The target is the CheY chemotaxis protein, or a CheY-like receiver (REC) domain, from Kordiimonas.

Target sequence: MQTKKIDFSKLNALIAMSNDQLGRSVWHFLRDQGIGSCMMVTSAKDAVARMQANRFNLYFVDYDLPEFGGVDFIKFLRLCDGDIAEAFAVMVIPSPDKEKVMAARDGGCHEILGLPLTAKLLMTRMTHMIGNPKPFIRAATYIGPCRRREVVRIYHGTDRRNRSRLVNA

Starting minibinder sequence: MSERHRRMTPEERRALVRRLAREHDLTLTEKFILIFLLKDPLSGMTREEAKEFFGPPNDEAIDRVYDLLDE

Predicted starting complex, target first:
């Protein structure tokens, strides 16, 4: 499969993270790649202030964003108008568990990352996200990138330990 | 305030936000304030507390959101 090279100069990123060191790690990575523009904020309120005057097509959001929460920020993003709603969204979860990961997915994130954030991890996940983008879904109960990868494989019955299977998905 | 005494499911909250945003052509800031206030209705933030929290440039947006929630 041919991997597309990302043109970082066409990306305008907002980094919304309360942890300054974490935010700077993402910021330095993006700057090193020649990103078009990049802004850092430490709260959802400040993120919205930046969004009023700027157009971002890439968001990095901390699950632990203060006062609002990262998942609810992404849900807000998906309710915005047009191109804003379709921006690439990456959730960073410093202390991941199953519930947090599922909440982030169901909130509409394209990618979910844990720590540590290495340049290799960031490049690999961004290349996949941007180079082979998932279809964007606008349904009554969900707005965001398509989520059906793992469930479809399971329901094709390749794992014998999962004897109970749903007839339709 | 009715938000203080009422707990919506996530689905009901999303539906309310979507409806109000569409019917009233809410701005980015108004949508954000609306979602923020519905996140934890037991916290019971008053109109005046919200104006202090968000700051004076947002007073009109806060008034509009609270008026809509009072329906």
């Amino acid at each position: 499969m041919q991997t597309k090279k990302i043109d970082f100069s066409k990306l305008n990123a907002l980094i919304a993270m309360s942890n300054d060191q974490l935010g700077r790690s993402v910021w330095h990575f993006l700057r090193d790649q020649g990103i078009g523009s990049c802004m850092m904020v430490t709260s959802a309120k400040d993120a919205v202030a930046r969004m009023q005057a700027n157009r971002f097509n890439l968001y990095f959001v901390d699950y632990d964003l203060p006062e609002f929460g990262g998942v609810d920020f992404i849900k807000f993003l998906r309710l915005c108008d047009g191109d804003i709603a379709e921006a690439f969204a990456v959730m960073v979860i410093p202390s991941p568990d199953k519930e947090k990961v599922m909440a982030a997915r169901d909130g509409g994130c394209h990618e979910i990352l844990g720590l540590p954030l290495t340049a290799k991890l960031l490049m690999t996940r961004m290349t996949h996200m941007i180079g082979n983008p998932k279809p964007f879904i606008r349904a009554a109960t969900y707005i965001g990138p398509c989520r059906r990868r793992e469930v479809v494989r399971i329901y094709h019955g390749t794992d014998r330990r999962n004897r109970s299977r749903l007839v339709n998905a | 305030m009715s938000e203080r005494h009422r707990r919506m499911t996530p689905e009901e909250r999303r539906a309310l936000v979507r409806r109000l945003a569409r019917e009233h052509d809410l701005t980015l800031t108004e949508k954000f304030i609306l979602i923020f206030l519905l996140k934890d209705p037991l916290s019971g933030m008053t109109r005046e507390e919200a104006k202090e929290f968000f700051g004076p440039p947002n007073d009109e947006a806060i008034d509009r959101v609270y008026d809509l929630l009072d329906e």

The structures and binding effects described here, however plausible, were predicted rather than measured.

## Round 1: K39A

The binder edit K39A was predicted to be deleterious relative to the starting design, which remained the reference. From a loop, K39 had lain against target F68 and D72, forming a hydrogen bond to the F68 backbone and a salt bridge with D72. An alanine side chain can make neither bond, which may explain why the variant had no reliable pose.

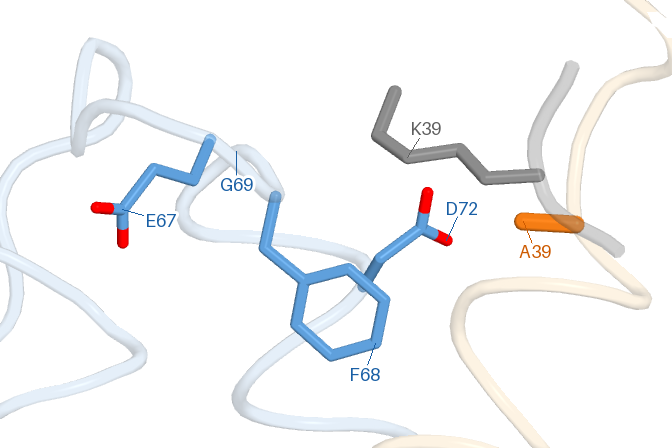
K39A near target F68 and D72, with the old side chain gray, the new one orange and target residues blue. Each close-up shows one of several predicted models, with close polar atoms joined by dashes; some don't hold up in repeat predictions, and the text doesn't count them.

## Round 2: I35Q and K39F

Combining I35Q with K39F lowered predicted affinity. I35, on binder helix 3, had touched target F68 and F76. Glutamine put a polar group at that aromatic patch, while phenylalanine removed the charge that had paired with target D72. The complex could not be modelled with confidence, and either edit may have been responsible.

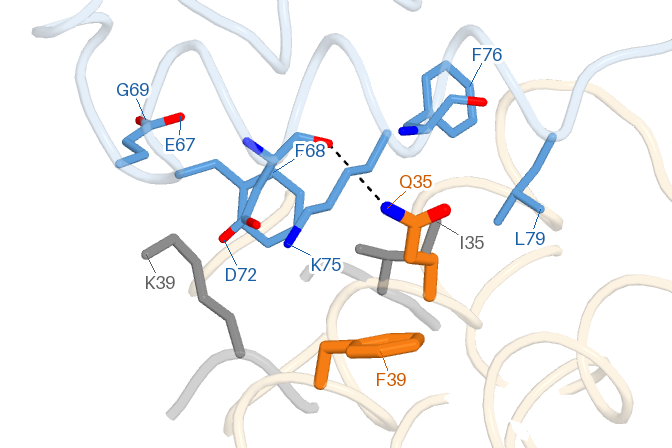
I35Q and K39F near target F68, D72 and F76.

## Round 3: T29R and F36M

T29R with F36M, both on helix 3, was predicted to be deleterious. Binder T29 had hydrogen-bonded to target Q52, and F36 had rested on target E67 and F68. No dependable pose emerged. Losing those contacts was a possible cause, but the edits were not tested separately.

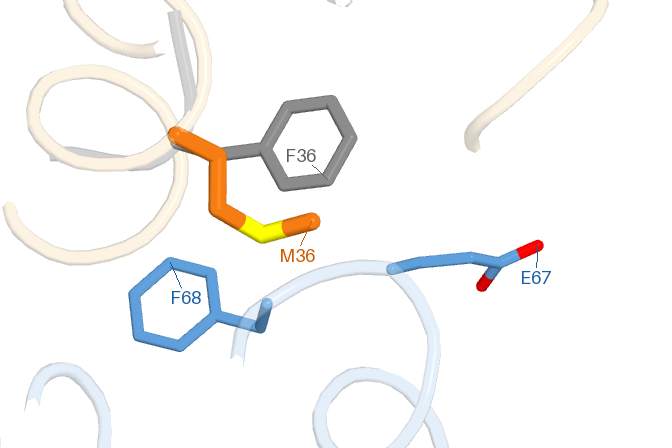
F36M beside target E67 and F68, with the variant laid onto the reference pose.

## Round 4: T29W and I35Y

With T29W and I35Y, predicted affinity was much higher, and this variant became the reference. Binder W29 traded threonine's hydrogen bond to target Q52 for broad packing along the target helix at K45, V48, A49 and Q52. Binder Y35 kept isoleucine's contacts with target F68 and F76, added L79 and D72, and hydrogen-bonded to D72. The larger rings probably covered the surface more fully, although neither edit could be credited alone.

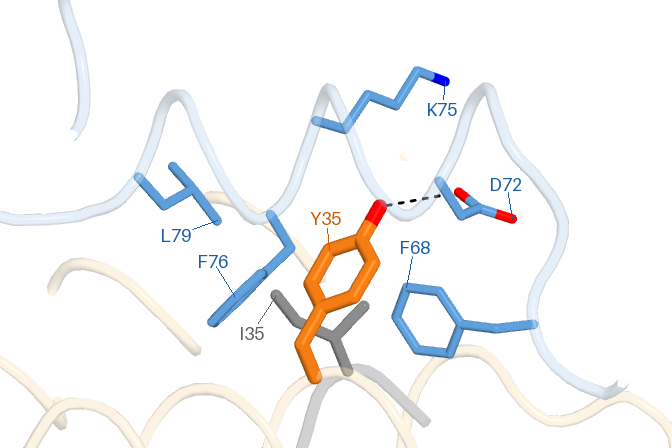
I35Y among target F68, D72, F76 and L79.

## Round 5: W29D and F32I

W29D with F32I was predicted to be strongly deleterious, and the binder could not be placed reliably. F32, on helix 3, had sat among target A44, K45, V48, F68 and F76, next to the patch covered by binder W29. Exchanging both rings for a short acid and a smaller branched side chain probably removed much of the nonpolar packing.

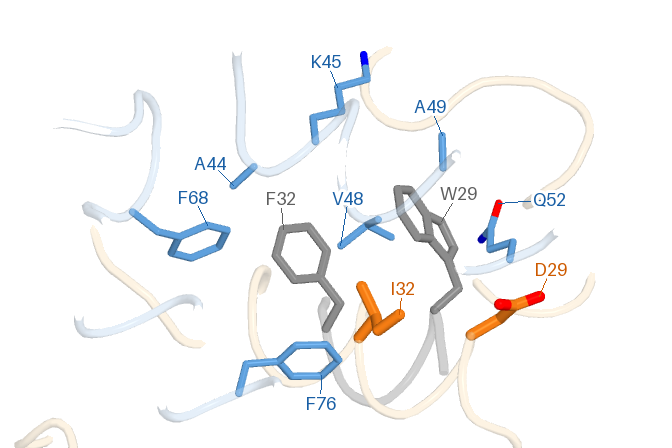
W29D and F32I near target K45, V48, Q52, F68 and F76.

## Round 6: L28Q

L28Q gave lower predicted affinity. From helix 3, leucine had touched target V48, M51, Q52 and F76, whereas glutamine met only C80. Binder W29 also lost target K45. Although binder R14 gained contact with target K75, and binder K31 a hydrogen bond to the target L79 backbone, these apparently did not compensate for leaving a largely hydrophobic patch.

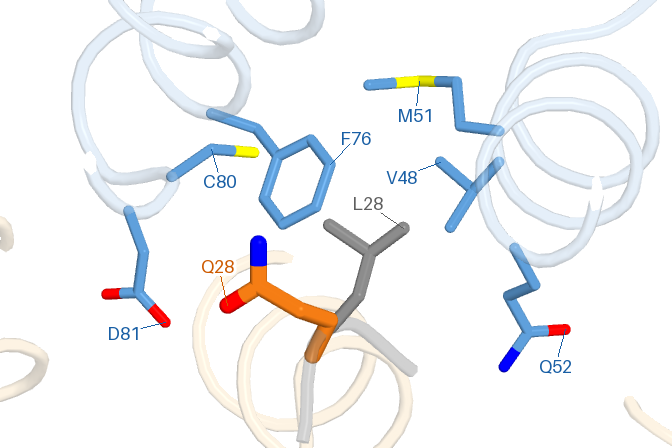
L28Q near target V48, M51, Q52, F76 and C80.

## Round 7: Y35Q and P56E

Y35Q together with P56E lowered predicted affinity sharply. Glutamine kept only target F76 from tyrosine's contacts, while binder W29 lost target Q52 and binder F54 lost target K45. Position 56, on helix 5, made no lasting contact before or after. The missing ring was thus the likelier cause, though an indirect effect of P56E remained possible.

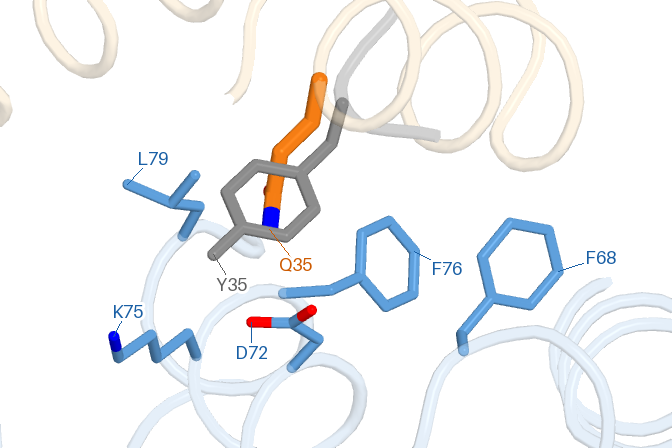
Y35Q beside target F68, D72, F76 and L79.

## Round 8: Y35R

Y35R was predicted to be strongly deleterious and left the binding pose uncertain. Arginine could in principle pair with target D72, but its flexible, charged side chain was presumably a poor substitute for a ring lying against target F68, F76 and L79.

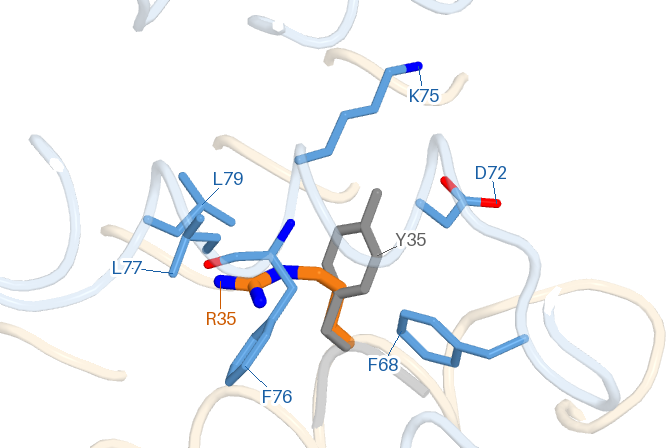
Y35R near target F68, D72, F76 and L79, with the variant laid onto the reference pose.

## Round 9: L28F

After L28F, predicted affinity was much lower. Phenylalanine retained leucine's contacts with target V48, M51, Q52 and F76 and added C80, while binder W29 lost target K45. These contacts alone did not explain so large a drop; the bulkier ring may have fitted poorly.

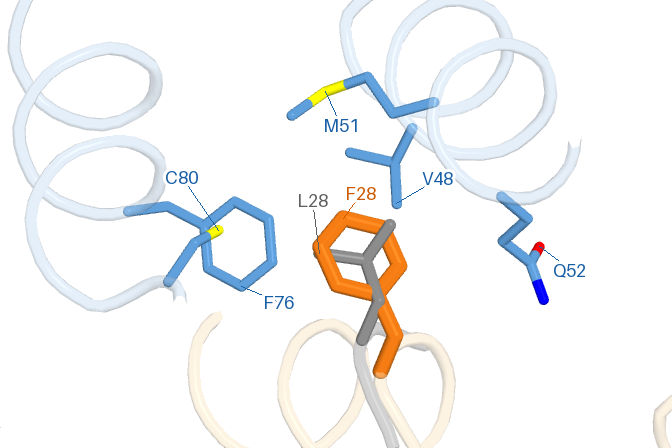
L28F among target V48, M51, Q52, F76 and C80.

## Round 10: F32V

F32V was predicted to be strongly deleterious, with no trustworthy model of the complex. Valine is hydrophobic, but it was probably too short to span the space from target A44, K45 and V48 to F68 and F76 as the ring had done.

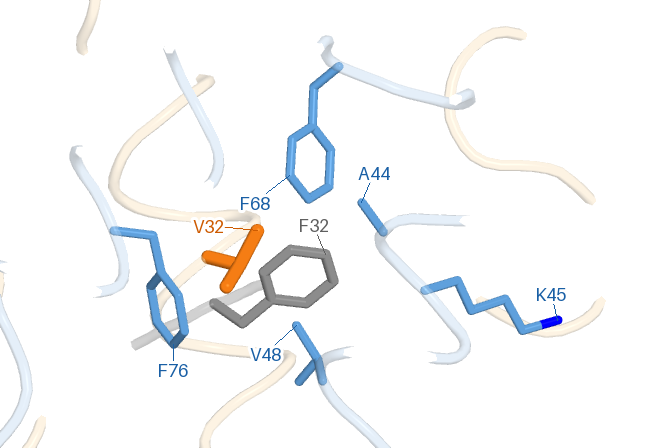
F32V among target A44, K45, V48, F68 and F76.

## Round 11: Y35F and F54I

Pairing Y35F with F54I gave much lower predicted affinity. Binder F35 still touched target F68, F76 and L79 and gained K75, but lost D72, including the hydrogen bond made by tyrosine's hydroxyl. On helix 4, I54 only grazed target K45, where F54 had rested. Binder K39 also lost target F68. The cost could not be divided between the edits.

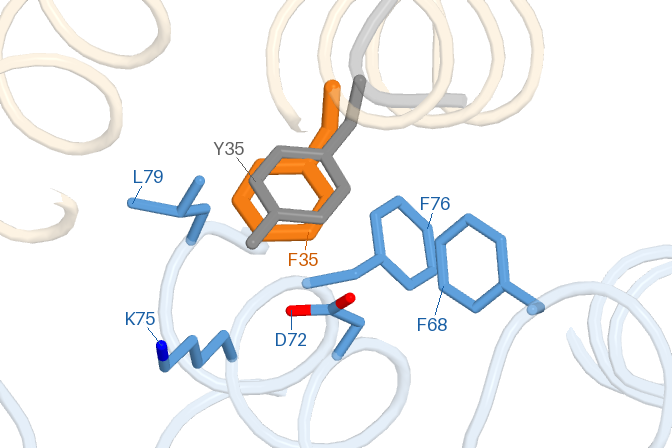
Y35F near target F68, D72, K75, F76 and L79.

## Round 12: W29V and K39N

W29V with K39N was predicted to be about neutral, and the reference was kept. Valine held only target Q52 from tryptophan's patch, asparagine gave up lysine's packing against target F68 and D72, and binder Y35 lost its hydrogen bond to D72. The contacts did not explain why this was tolerated. K39 already lacked its salt bridge in this reference, so it may have mattered less than at the start.

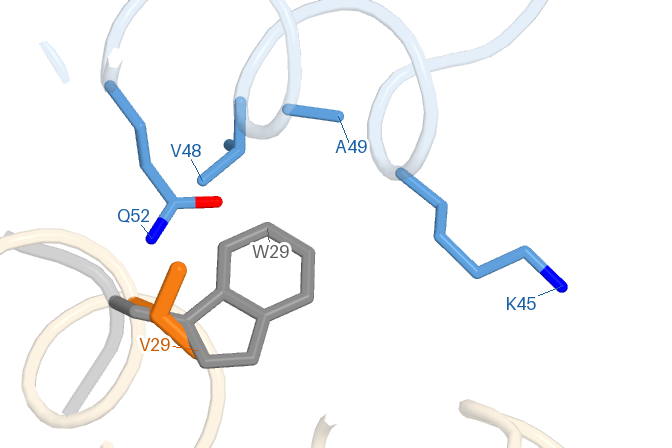
W29V beside target K45, V48, A49 and Q52.

## Round 13: A21I

A21I was predicted to be beneficial and was carried into the reference. On helix 2, alanine had made no persistent contact, whereas isoleucine reached target L79, plausibly extending the hydrophobic interface. Elsewhere, binder Y35 gained target K75 and binder L28 lost target F76.

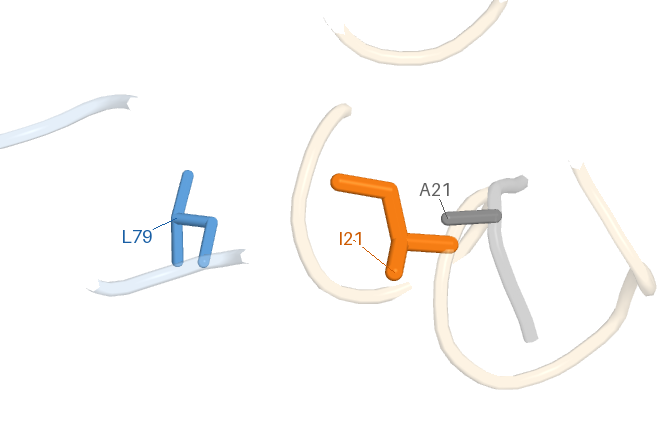
A21I beside target L79.

## Round 14: F32V

F32V, now made on the reference carrying I21, lowered predicted affinity greatly. F32 had still bridged target A44, K45 and V48 to F68 and F76, and without it the pose was again unresolved. The added packing at target L79 apparently could not replace that ring.

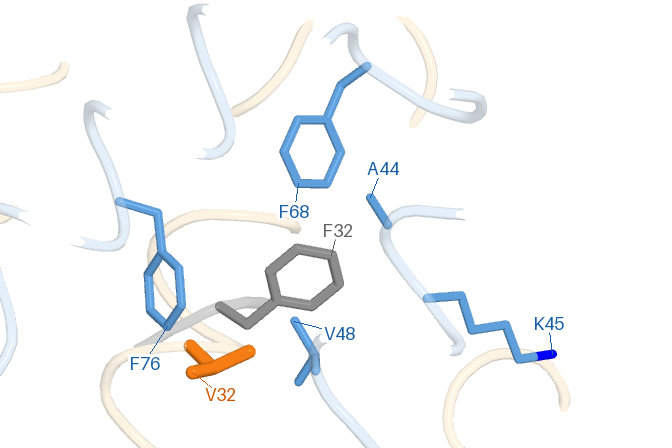
F32V near target A44, K45, V48, F68 and F76.

## Round 15: L28Q

On this reference, L28Q was predicted to be strongly deleterious. Leucine had lain against target V48, M51 and Q52. Glutamine kept M51 and hydrogen-bonded to Q52 but lost V48, and binder Y35 lost target F76. The new hydrogen bond seemed a poor trade for nonpolar packing.

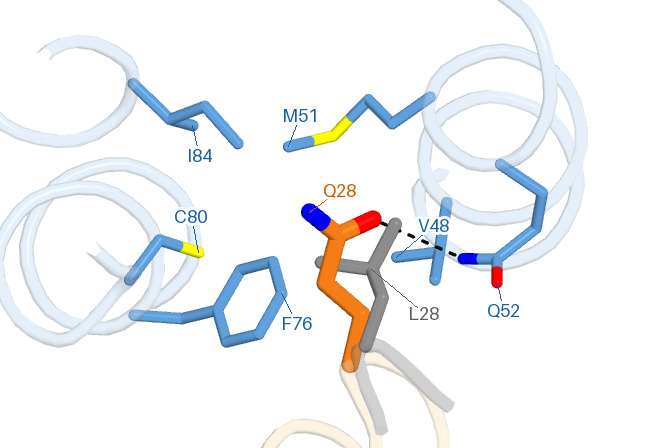
L28Q beside target V48, M51, Q52 and F76.

## Round 16: Y35K

Y35K resulted in much lower predicted affinity. Lysine touched target F68 and F76 but lost D72, K75 and L79, and binder R14 no longer sat near the like-charged K75. As with arginine, a positive charge did not appear to make up for tyrosine's broad, flat surface.

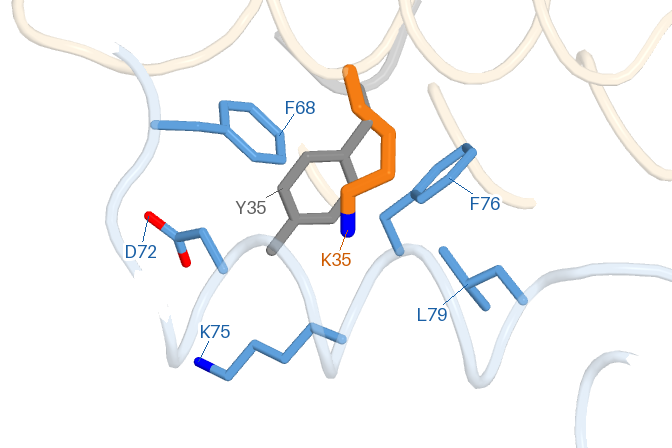
Y35K among target F68, D72, K75, F76 and L79.

## Round 17: L28E and W29G

L28E with W29G was predicted to be strongly deleterious. Glutamate left leucine's site at target V48, M51 and Q52 for I84, perhaps because burying a charge is costly. Glycine kept only a trace of tryptophan's packing, at target V48 and Q52, and may also have loosened helix 3. Either edit could have contributed.

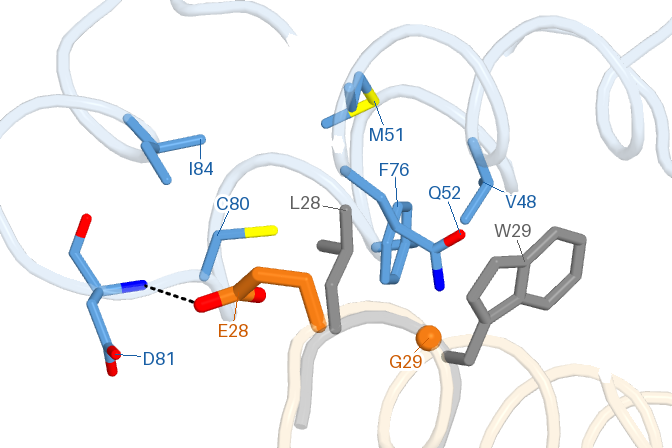
L28E and W29G near target V48, M51, Q52 and I84.

## Round 18: L42H

With L42H, predicted affinity was higher, and the variant became the reference. Leucine in this binder loop had made no stable contact, whereas histidine hydrogen-bonded to the backbone of target E67. Binder F53 also gained packing against target K45. A polar side chain probably suited the available backbone of this target loop.

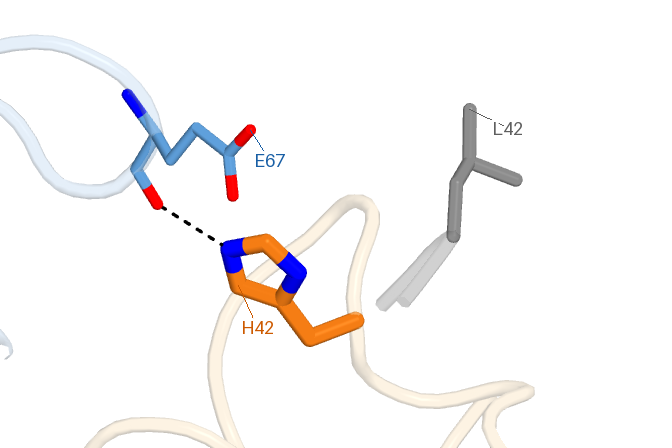
L42H beside target E67, with the previous binder laid onto the new pose.

## What the predictions favor

The best design carried A21I, T29W, I35Y and L42H, with a confidently modelled interface and much higher predicted affinity than the start.

Final sequence: MSERHRRMTPEERRALVRRLIREHDLTLWEKFILYFLLKDPHSGMTREEAKEFFGPPNDEAIDRVYDLLDE

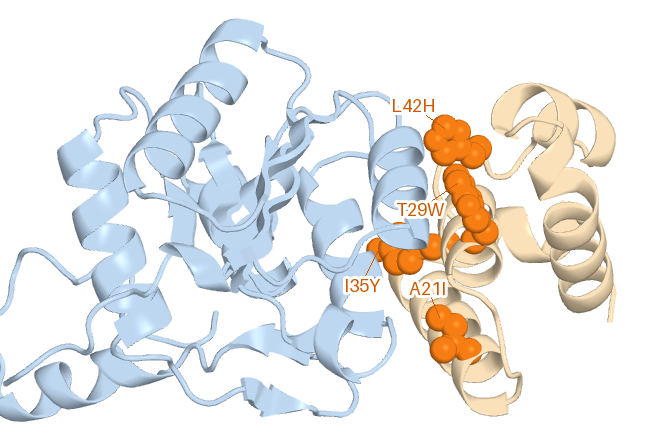
The final complex, with the target pale blue, the binder pale orange and side chains that differ from the start as orange spheres.

The predictions favor a hydrophobic, largely aromatic face on binder helix 3. That means leucine at 28 against target V48 and M51, phenylalanine at 32 between target V48, F68 and F76, and tyrosine at 35 across target F68, D72, F76 and L79. Tryptophan at 29 and lysine at 39 complete this surface, although valine and asparagine were tolerated there as a pair. Around it, the models favor a larger hydrophobic side chain at 21 for target L79 and a hydrogen-bonding one at 42 for the target E67 backbone.

They argue against polar or bulkier replacements at 28, smaller ones at 32, and flexible polar or charged ones at 35, even where a new hydrogen bond or salt bridge looks possible.